# Reshaping a minibinder for a LuxR-type helix-turn-helix domain

The surface covered by this binder was a largely helical patch on an HTH LuxR-type domain-containing protein from Alcaligenaceae. It offered an exposed tyrosine, a mix of positive and negative charges, and several serines and threonines, some in neighboring loops. A 90-residue minibinder lay across it, mainly using its second and third helices.

Target sequence: MPEQTSLELIRKTSNSPLTSRQTQCLYWASIGKTSREMGQILTISESTANYHVREACTKLGVHSRQAGIVKAMSAGYLPHYNSKITD

Starting binder sequence: ESKLSKKERLALGKELRKEYKKIIRRKFGKDFDLFWLRQENLLEAAVAGRFSDAQEILDATEESMRETGEDPESFRIFKRLANEVIGRLQ

The two are predicted to dock like this:
């Protein structure tokens, strides 16, 4: 599956306080992408990618990127891993 | 690309952080943390001389606020304050 398909699925987190861009940026950060790499993937500046992560963290009440990733994942705001059915 | 040197922007930026933090707290109250984060990131780019990035952050803020249904009047106030800061650093 192309990564663009994954981006479309990520944007459909309806019960999240995060915007689509915030969700996309936290998702890429969760798999190890830097803000420069996020900017390349999303066609935005490194500054804007970093801004989206920081705004997301503020909305989640945390003060670091790692805490933001963990909180978004545990709350189900980032898809994929939490959507798998255990067999 | 501005009337100010990098050193002048850094010095003015420190003053603007103090000044605009107070203004943002007064105007946005309980939403201070979010609106200060928005202003601070825009200010950081402008102090570095990356004014196109500062404008991109302002545009991203408008889009974010629209997507989440935040008050349009709050964006008008924020935009005015952001443009003041950008103008003083250019």
């Amino acid at each position: 599956m192309p990564e663009q398909t994954s981006l479309e699925l990520i944007r459909k987190t309806s019960n999240s306080p995060l915007t689509s861009r915030q969700t996309q940026c936290l998702y890429w950060a969760s798999i190890g992408k830097t803000s420069r790499e996020m900017g390349q993937i999303l066609t935005i500046s490194e500054s804007t990618a970093n801004y989206h992560v920081r705004e997301a963290c503020t909305k989640l009440g945390v003060h670091s990127r790692q805490a933001g990733i963990v909180k978004a994942m545990s709350a189900g705001y980032l898809p994929h891993y939490n959507s798998k059915i255990t067999d | 690309e501005s009337k100010l040197s990098k050193k002048e922007r850094l010095a003015l930026g420190k003053e603007l952080r103090k000044e605009y933090k107070k203004i943002i707290r007064r105007k946005f109250g309980k939403d201070f943390d979010l609106f200060w984060l928005r202003q601070e990131n825009l200010l950081e780019a402008a102090v570095a001389g990356r004014f196109s990035d500062a404008q991109e952050i302002l545009d991203a803020t408008e889009e974010s606020m629209r997507e989440t249904g935040e008050d349009p009047e709050s964006f008008r106030i924020f935009k005015r304050l952001a443009n003041e800061v950008i103008g003083r650093l250019q």

All structures and outcomes here were computed, and none was checked by experiment.

In the starting model, binder helix 2 faced target Tyr51, Arg54, Glu55, Thr58 and Lys59. Helix 3 also met Tyr51, and extended from target Ser45, Ser47 and Thr48 at one end to Thr19 and Ser20 at the other. Every mutation was made in the binder, and each candidate was compared with the working design, the best sequence up to that point.

## D53Y and I57Y

Together, D53Y and I57Y were predicted to impair binding severely. In binder helix 3, Asp53 had hydrogen-bonded to target Ser47, while Ile57 had rested against target Tyr51. The candidate could not be placed reliably on the target. Two aromatic rings may have been too bulky here, though their separate effects were unknown.

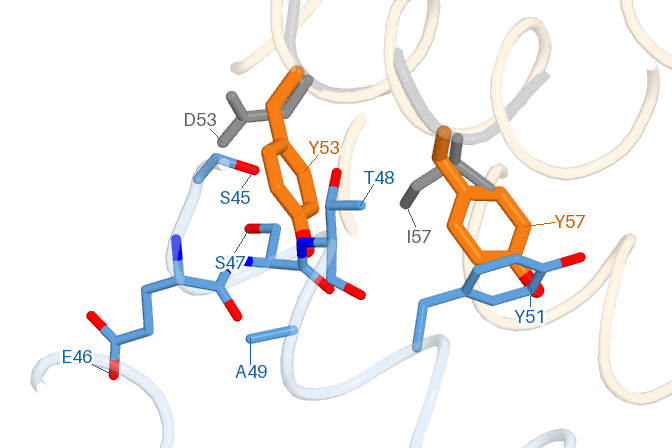
D53Y and I57Y laid onto the earlier pose near target Ser47 and Tyr51, with old side chains gray, new ones orange and target residues blue. Throughout, dashed lines are the polar contacts of just the one model drawn; the discussion ignores those that don't recur across predictions.

## D53E and E56Y

The calculation strongly disfavored D53E with E56Y, and no dependable binding arrangement emerged. Binder Asp53 and Glu56, a helical turn apart, had hydrogen-bonded to target Ser45, Ser47 and Thr48. Lengthening one acid and replacing the other with a ring plausibly spoiled their match to those hydroxyl groups.

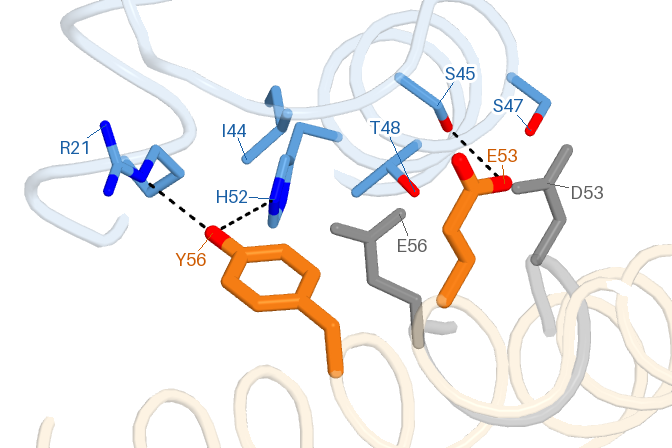
D53E and E56Y beside target Ser45, Ser47 and Thr48.

## L37V

L37V, in helix 2, was predicted to improve binding. Binder Leu37 had touched target Tyr51, Arg54, Glu55 and Thr58, and the shorter valine kept all of these except Tyr51. Elsewhere, binder Arg38 settled against target Glu55 and binder Glu56 gained a hydrogen bond to the backbone of target Ser45, while binder Ser64 lost its bond to Glu55. The smaller side chain may have let the helices seat differently. This candidate became the working design.

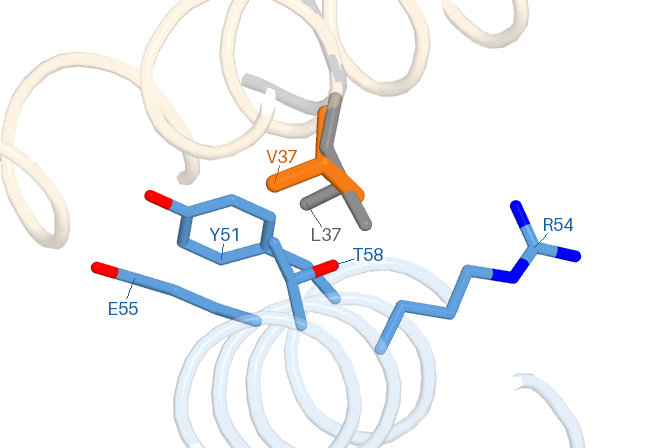
L37V among target Tyr51, Arg54, Glu55 and Thr58.

## L34I and T68N

With L34I and T68N added, the modelled interaction got much weaker. Binder Leu34, in helix 2, had lain against target Glu55 and Lys59, whereas isoleucine met Glu55 and Thr58. In helix 3, Thr68 had only grazed the target, and asparagine formed hydrogen bonds to target Lys12 and the Pro17 backbone. However, binder Val37 and Arg38 both lost their packing against Glu55. The new bonds at the edge apparently could not offset the disturbance along helix 2.

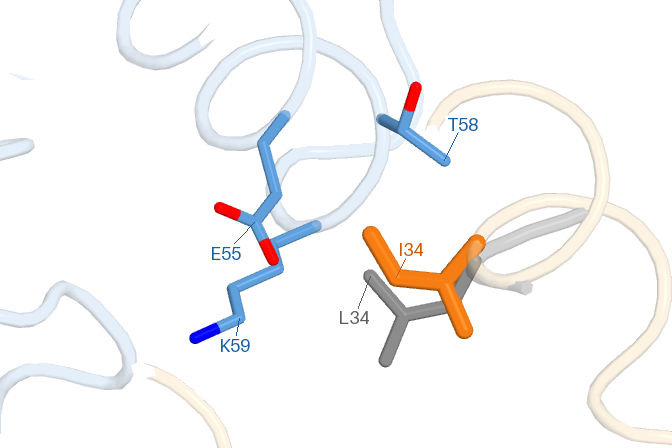
L34I beside target Glu55, Thr58 and Lys59.

## R50Y

R50Y was predicted to be very damaging. Binder Arg50, in the loop before helix 3, had hydrogen-bonded to target Ser47, which the tyrosine merely brushed. Binder Arg38 also stopped packing against target Glu55. A rigid ring probably could not deliver its hydroxyl to where the flexible arginine had reached.

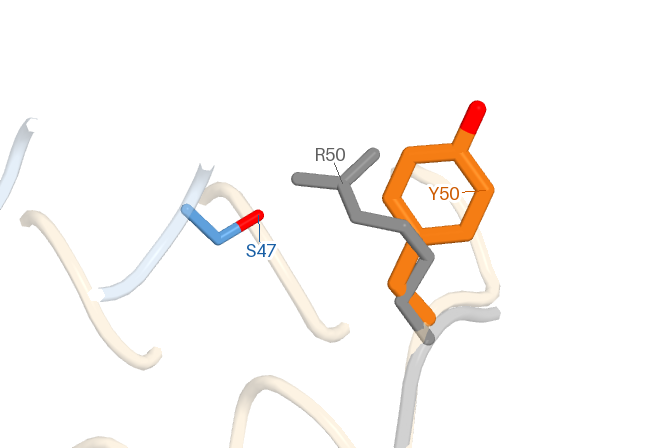
R50Y near target Ser47.

## R38H

Predicted binding fell sharply with R38H. From helix 2, binder Arg38 had formed a salt bridge with target Glu55 and leaned on target Tyr51, despite the nearby positive charge of target Lys59. With histidine, the complex was too uncertain to interpret. Being shorter and mostly neutral, histidine was likely a poor partner for the glutamate.

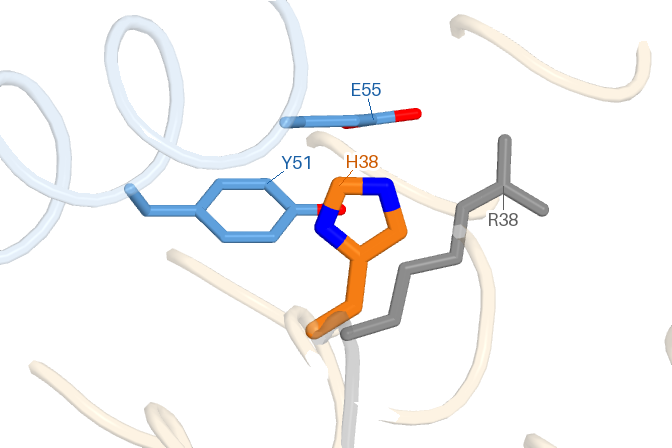
R38H overlaid on the earlier pose, with target Tyr51 and Glu55.

## D53Q

On its own, D53Q was heavily disfavored by the calculation. Glutamine still touched target Ser47 but lacked the aspartate's hydrogen bond. Binder Arg50 lost its bond to Ser47 too, and binder Glu56 lost its bond to the target Ser45 backbone. Binder Ser64 regained its bond to target Glu55, without rescuing the candidate. The short acid at position 53 thus seemed to organize the surrounding polar network.

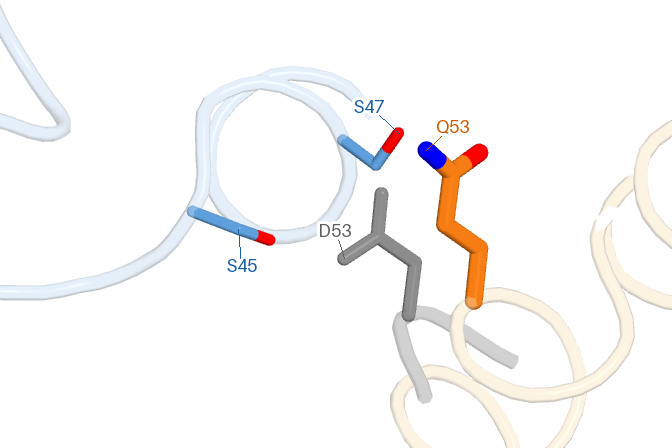
D53Q next to target Ser45 and Ser47.

## V37R and E44D

Combining V37R with E44D made the modelled interaction far weaker. Binder Arg37 retained contact with target Arg54 but gave up valine's contacts with Glu55 and Thr58. Farther along helix 2, Glu44 had formed a salt bridge with Arg54, which the shorter aspartate scarcely reached. Arg54 had effectively traded a negative partner for a positive neighbor, a plausible cause of the decline.

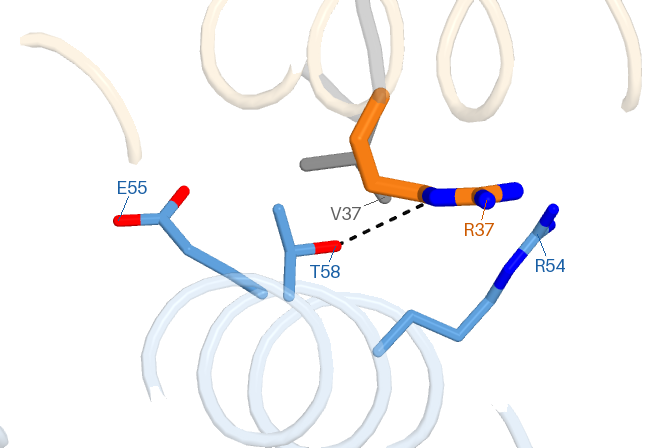
V37R beside target Arg54, Glu55 and Thr58.

## V37M and R38G

V37M plus R38G was predicted to impair binding greatly, and the binder's position was left unresolved. Methionine lengthened the side chain facing target Arg54, Glu55 and Thr58. Glycine removed the salt bridge to Glu55 and, being flexible, may also have loosened helix 2. Either mutation could have contributed.

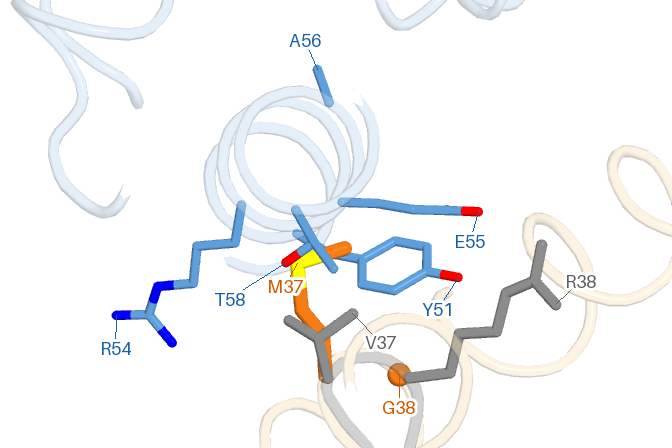
V37M and R38G superimposed on the earlier pose, near target Tyr51, Arg54, Glu55 and Thr58.

## V37E

V37E was predicted to be tolerated, with essentially no change in binding. Glutamate stayed against target Arg54 but lost valine's contacts with Glu55 and Thr58. Meanwhile, binder Arg38 no longer sat close to target Lys59, nor binder Glu70 to target Glu55. Relief of these like-charge pairings may have balanced the lost packing. The working design kept Val37.

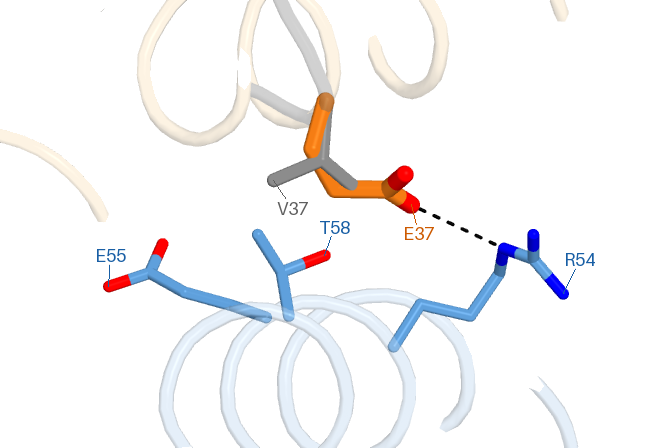
V37E facing target Arg54, Glu55 and Thr58.

## N41H and E44R

The pair N41H and E44R brought a large drop in predicted binding. Binder Asn41, in helix 2, had touched target Tyr51 and hydrogen-bonded to target Arg54. Histidine contacted both without that bond. Arginine at binder position 44 found no lasting partner, so the salt bridge to Arg54 disappeared. Charge repulsion was a reasonable suspect, although histidine's bulk could also have mattered.

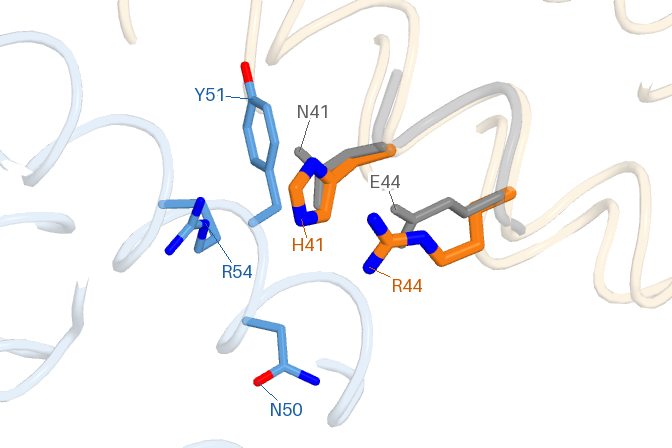
N41H and E44R near target Asn50, Tyr51 and Arg54.

## N41I

The calculation also came out strongly against N41I. Isoleucine lay against target Tyr51 and Arg54 but could not make asparagine's hydrogen bond. Binder Glu40 gained a salt bridge to Arg54 and binder Ser64 bonded to target Glu55, yet binder Val37 and Arg38 lost their packing against Glu55. A bulky, branched side chain here may have nudged helix 2 out of place.

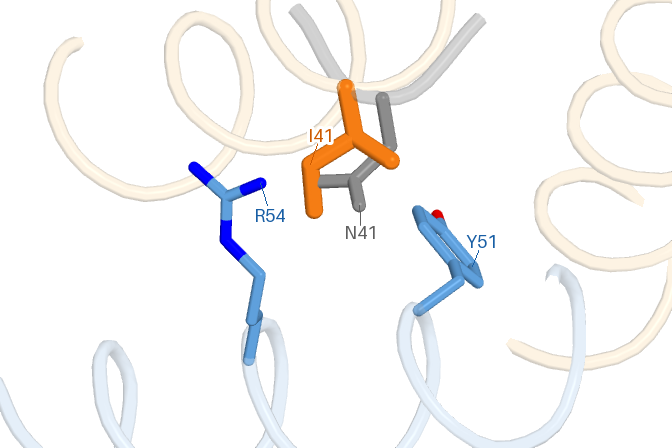
N41I against target Tyr51 and Arg54.

## S64R

S64R, in helix 3, was predicted to be highly damaging. In the working design, binder Ser64 only skimmed target Thr19, Gln22 and Glu55. Although arginine could in principle pair with Glu55, the candidate had no trustworthy docked structure. The old contacts did not explain this, but there may have been little room for a long side chain.

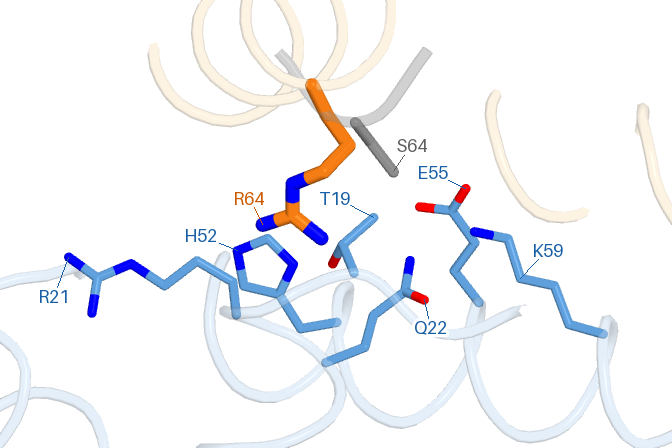
S64R laid onto the earlier pose, among target Thr19, Gln22, His52 and Glu55.

## D33E and D53P

The modelled interaction weakened greatly with D33E and D53P. Binder position 33, in helix 2, made only glancing contact with target Thr58 as either acid. Proline at position 53 touched target Ser45 instead of hydrogen-bonding to Ser47, and binder Glu56 lost its packing against target Thr48. Proline was the likelier cause given the D53Q result, though it was not tried alone.

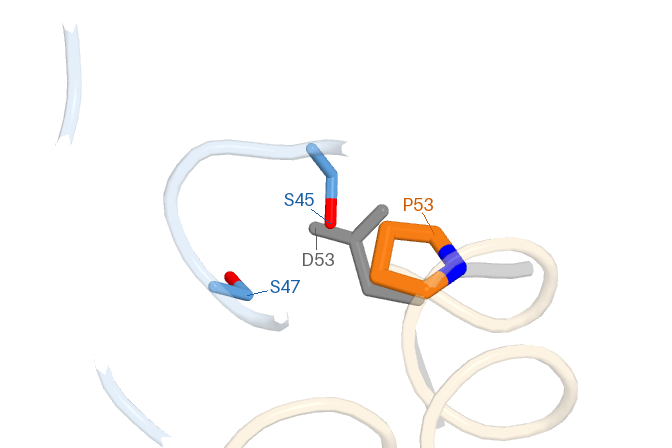
D53P beside target Ser45 and Ser47.

## I57P

I57P was predicted to impair binding drastically, leaving no clear bound arrangement. Binder Ile57 had nestled against target Ser47 and Tyr51. Proline offers less hydrophobic surface and cannot donate a backbone hydrogen bond, so it probably both removed packing and distorted helix 3.

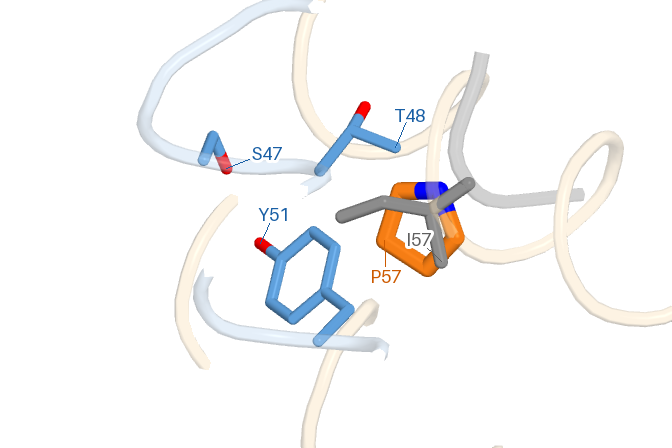
I57P near target Ser47, Thr48 and Tyr51.

## L34F

L34F was strongly disfavored in the calculation, which could not settle on a credible complex. Binder Leu34 had fitted against target Glu55 and Lys59, whose side chains have greasy stems beneath their charged tips. Phenylalanine is hydrophobic too, so the difficulty was presumably its size and shape.

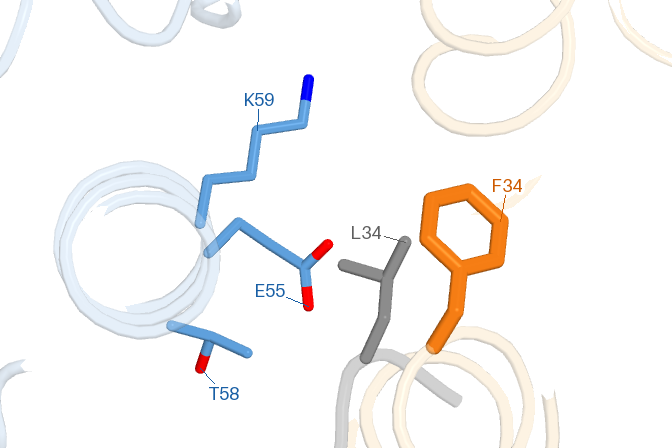
L34F alongside target Glu55, Thr58 and Lys59.

## L34W and E56N

Introducing L34W with E56N was predicted to be severely damaging, and the binder's placement was again unreliable. Tryptophan put a still larger ring at leucine's site beside target Glu55 and Lys59. Asparagine shortened and neutralized the binder side chain that had bonded to target Ser45 and Thr48. Since L34F alone had fared poorly, this result revealed little about E56N.

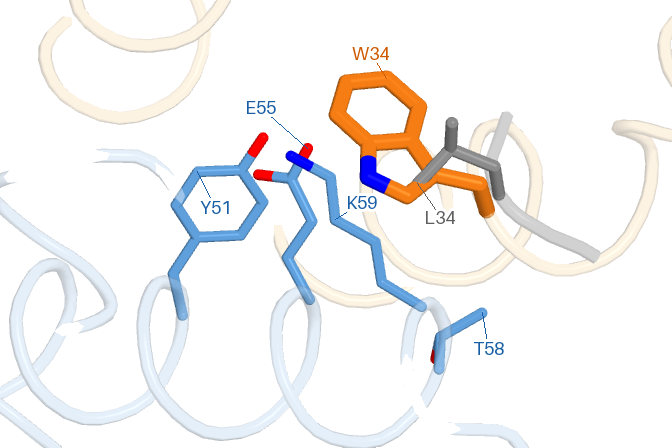
L34W overlaid on the earlier pose, near target Glu55, Thr58 and Lys59.

## R38I and E44Q

Modelled binding became much weaker with R38I and E44Q, and no convincing complex was obtained. Binder Arg38 had paired with target Glu55, and binder Glu44 with target Arg54. Neither replacement carries a charge, so helix 2 probably suffered from losing both salt bridges.

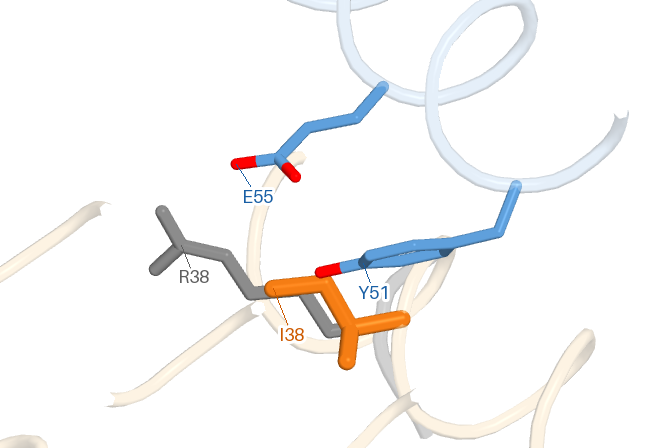
R38I superimposed on the earlier pose, with target Tyr51 and Glu55.

## N41S and T61I

N41S with T61I was predicted to be advantageous. Binder Ser41 kept asparagine's contact with target Tyr51 but not its hydrogen bond to Arg54. In helix 3, Ile61 replaced threonine's hydrogen bond to Tyr51 with nonpolar packing, and binder Ile57 gained contact with target Thr48. Binder Arg38 kept its salt bridge to target Glu55, while losing its packing against Tyr51 and Glu55 and its closeness to Lys59.

A small residue at 41 and a hydrophobic one at 61 may have accommodated the tyrosine ring better, but neither mutation was tested alone. Both were carried into the working design.

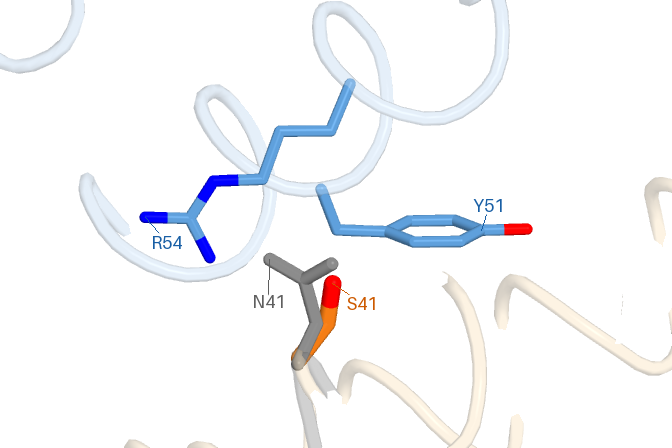
N41S beside target Tyr51 and Arg54.

## What the target wanted from a binder

The best design overall carried L37V, N41S and T61I. It was predicted to bind far better than the starting design, and its interface was modelled with confidence.

Final binder sequence: ESKLSKKERLALGKELRKEYKKIIRRKFGKDFDLFWVRQESLLEAAVAGRFSDAQEILDAIEESMRETGEDPESFRIFKRLANEVIGRLQ

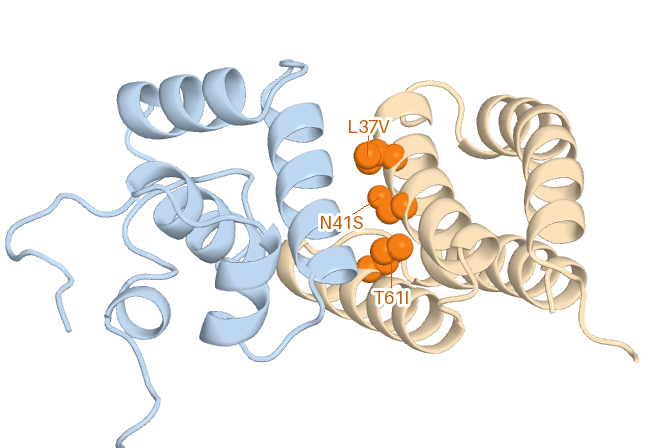
The final complex, with the target pale blue, the binder pale orange and side chains that differ from the start as orange spheres.

The predictions favored a compact, mostly nonpolar setting for target Tyr51, supplied by binder Ser41, Ile57, Ala60 and Ile61. Hydrogen bonds from positions 41 and 61 were dispensable in that combination. Nearby, leucine was the preferred residue at binder position 34, while position 37 did better with valine than leucine and also accepted glutamate.

Around this center, the predictions favored long, complementary charges, with binder Arg38 opposite target Glu55 and binder Glu44 opposite target Arg54, although position 44 was only changed alongside other mutations. Target Ser45, Ser47 and Thr48 were best matched by binder Arg50, Asp53 and Glu56, with Asp53 appearing sensitive even to a modest change. At the far end, binder Glu67 hydrogen-bonded to target Ser20, but it was never varied.

The calculations argued against aromatic rings at the contact positions where they were tried, bulky residues at binder positions 41 and 64, proline in helix 3, and removal of either salt bridge. They favored small adjustments in fit that left the charge pairs and the serine-facing hydrogen bonds intact.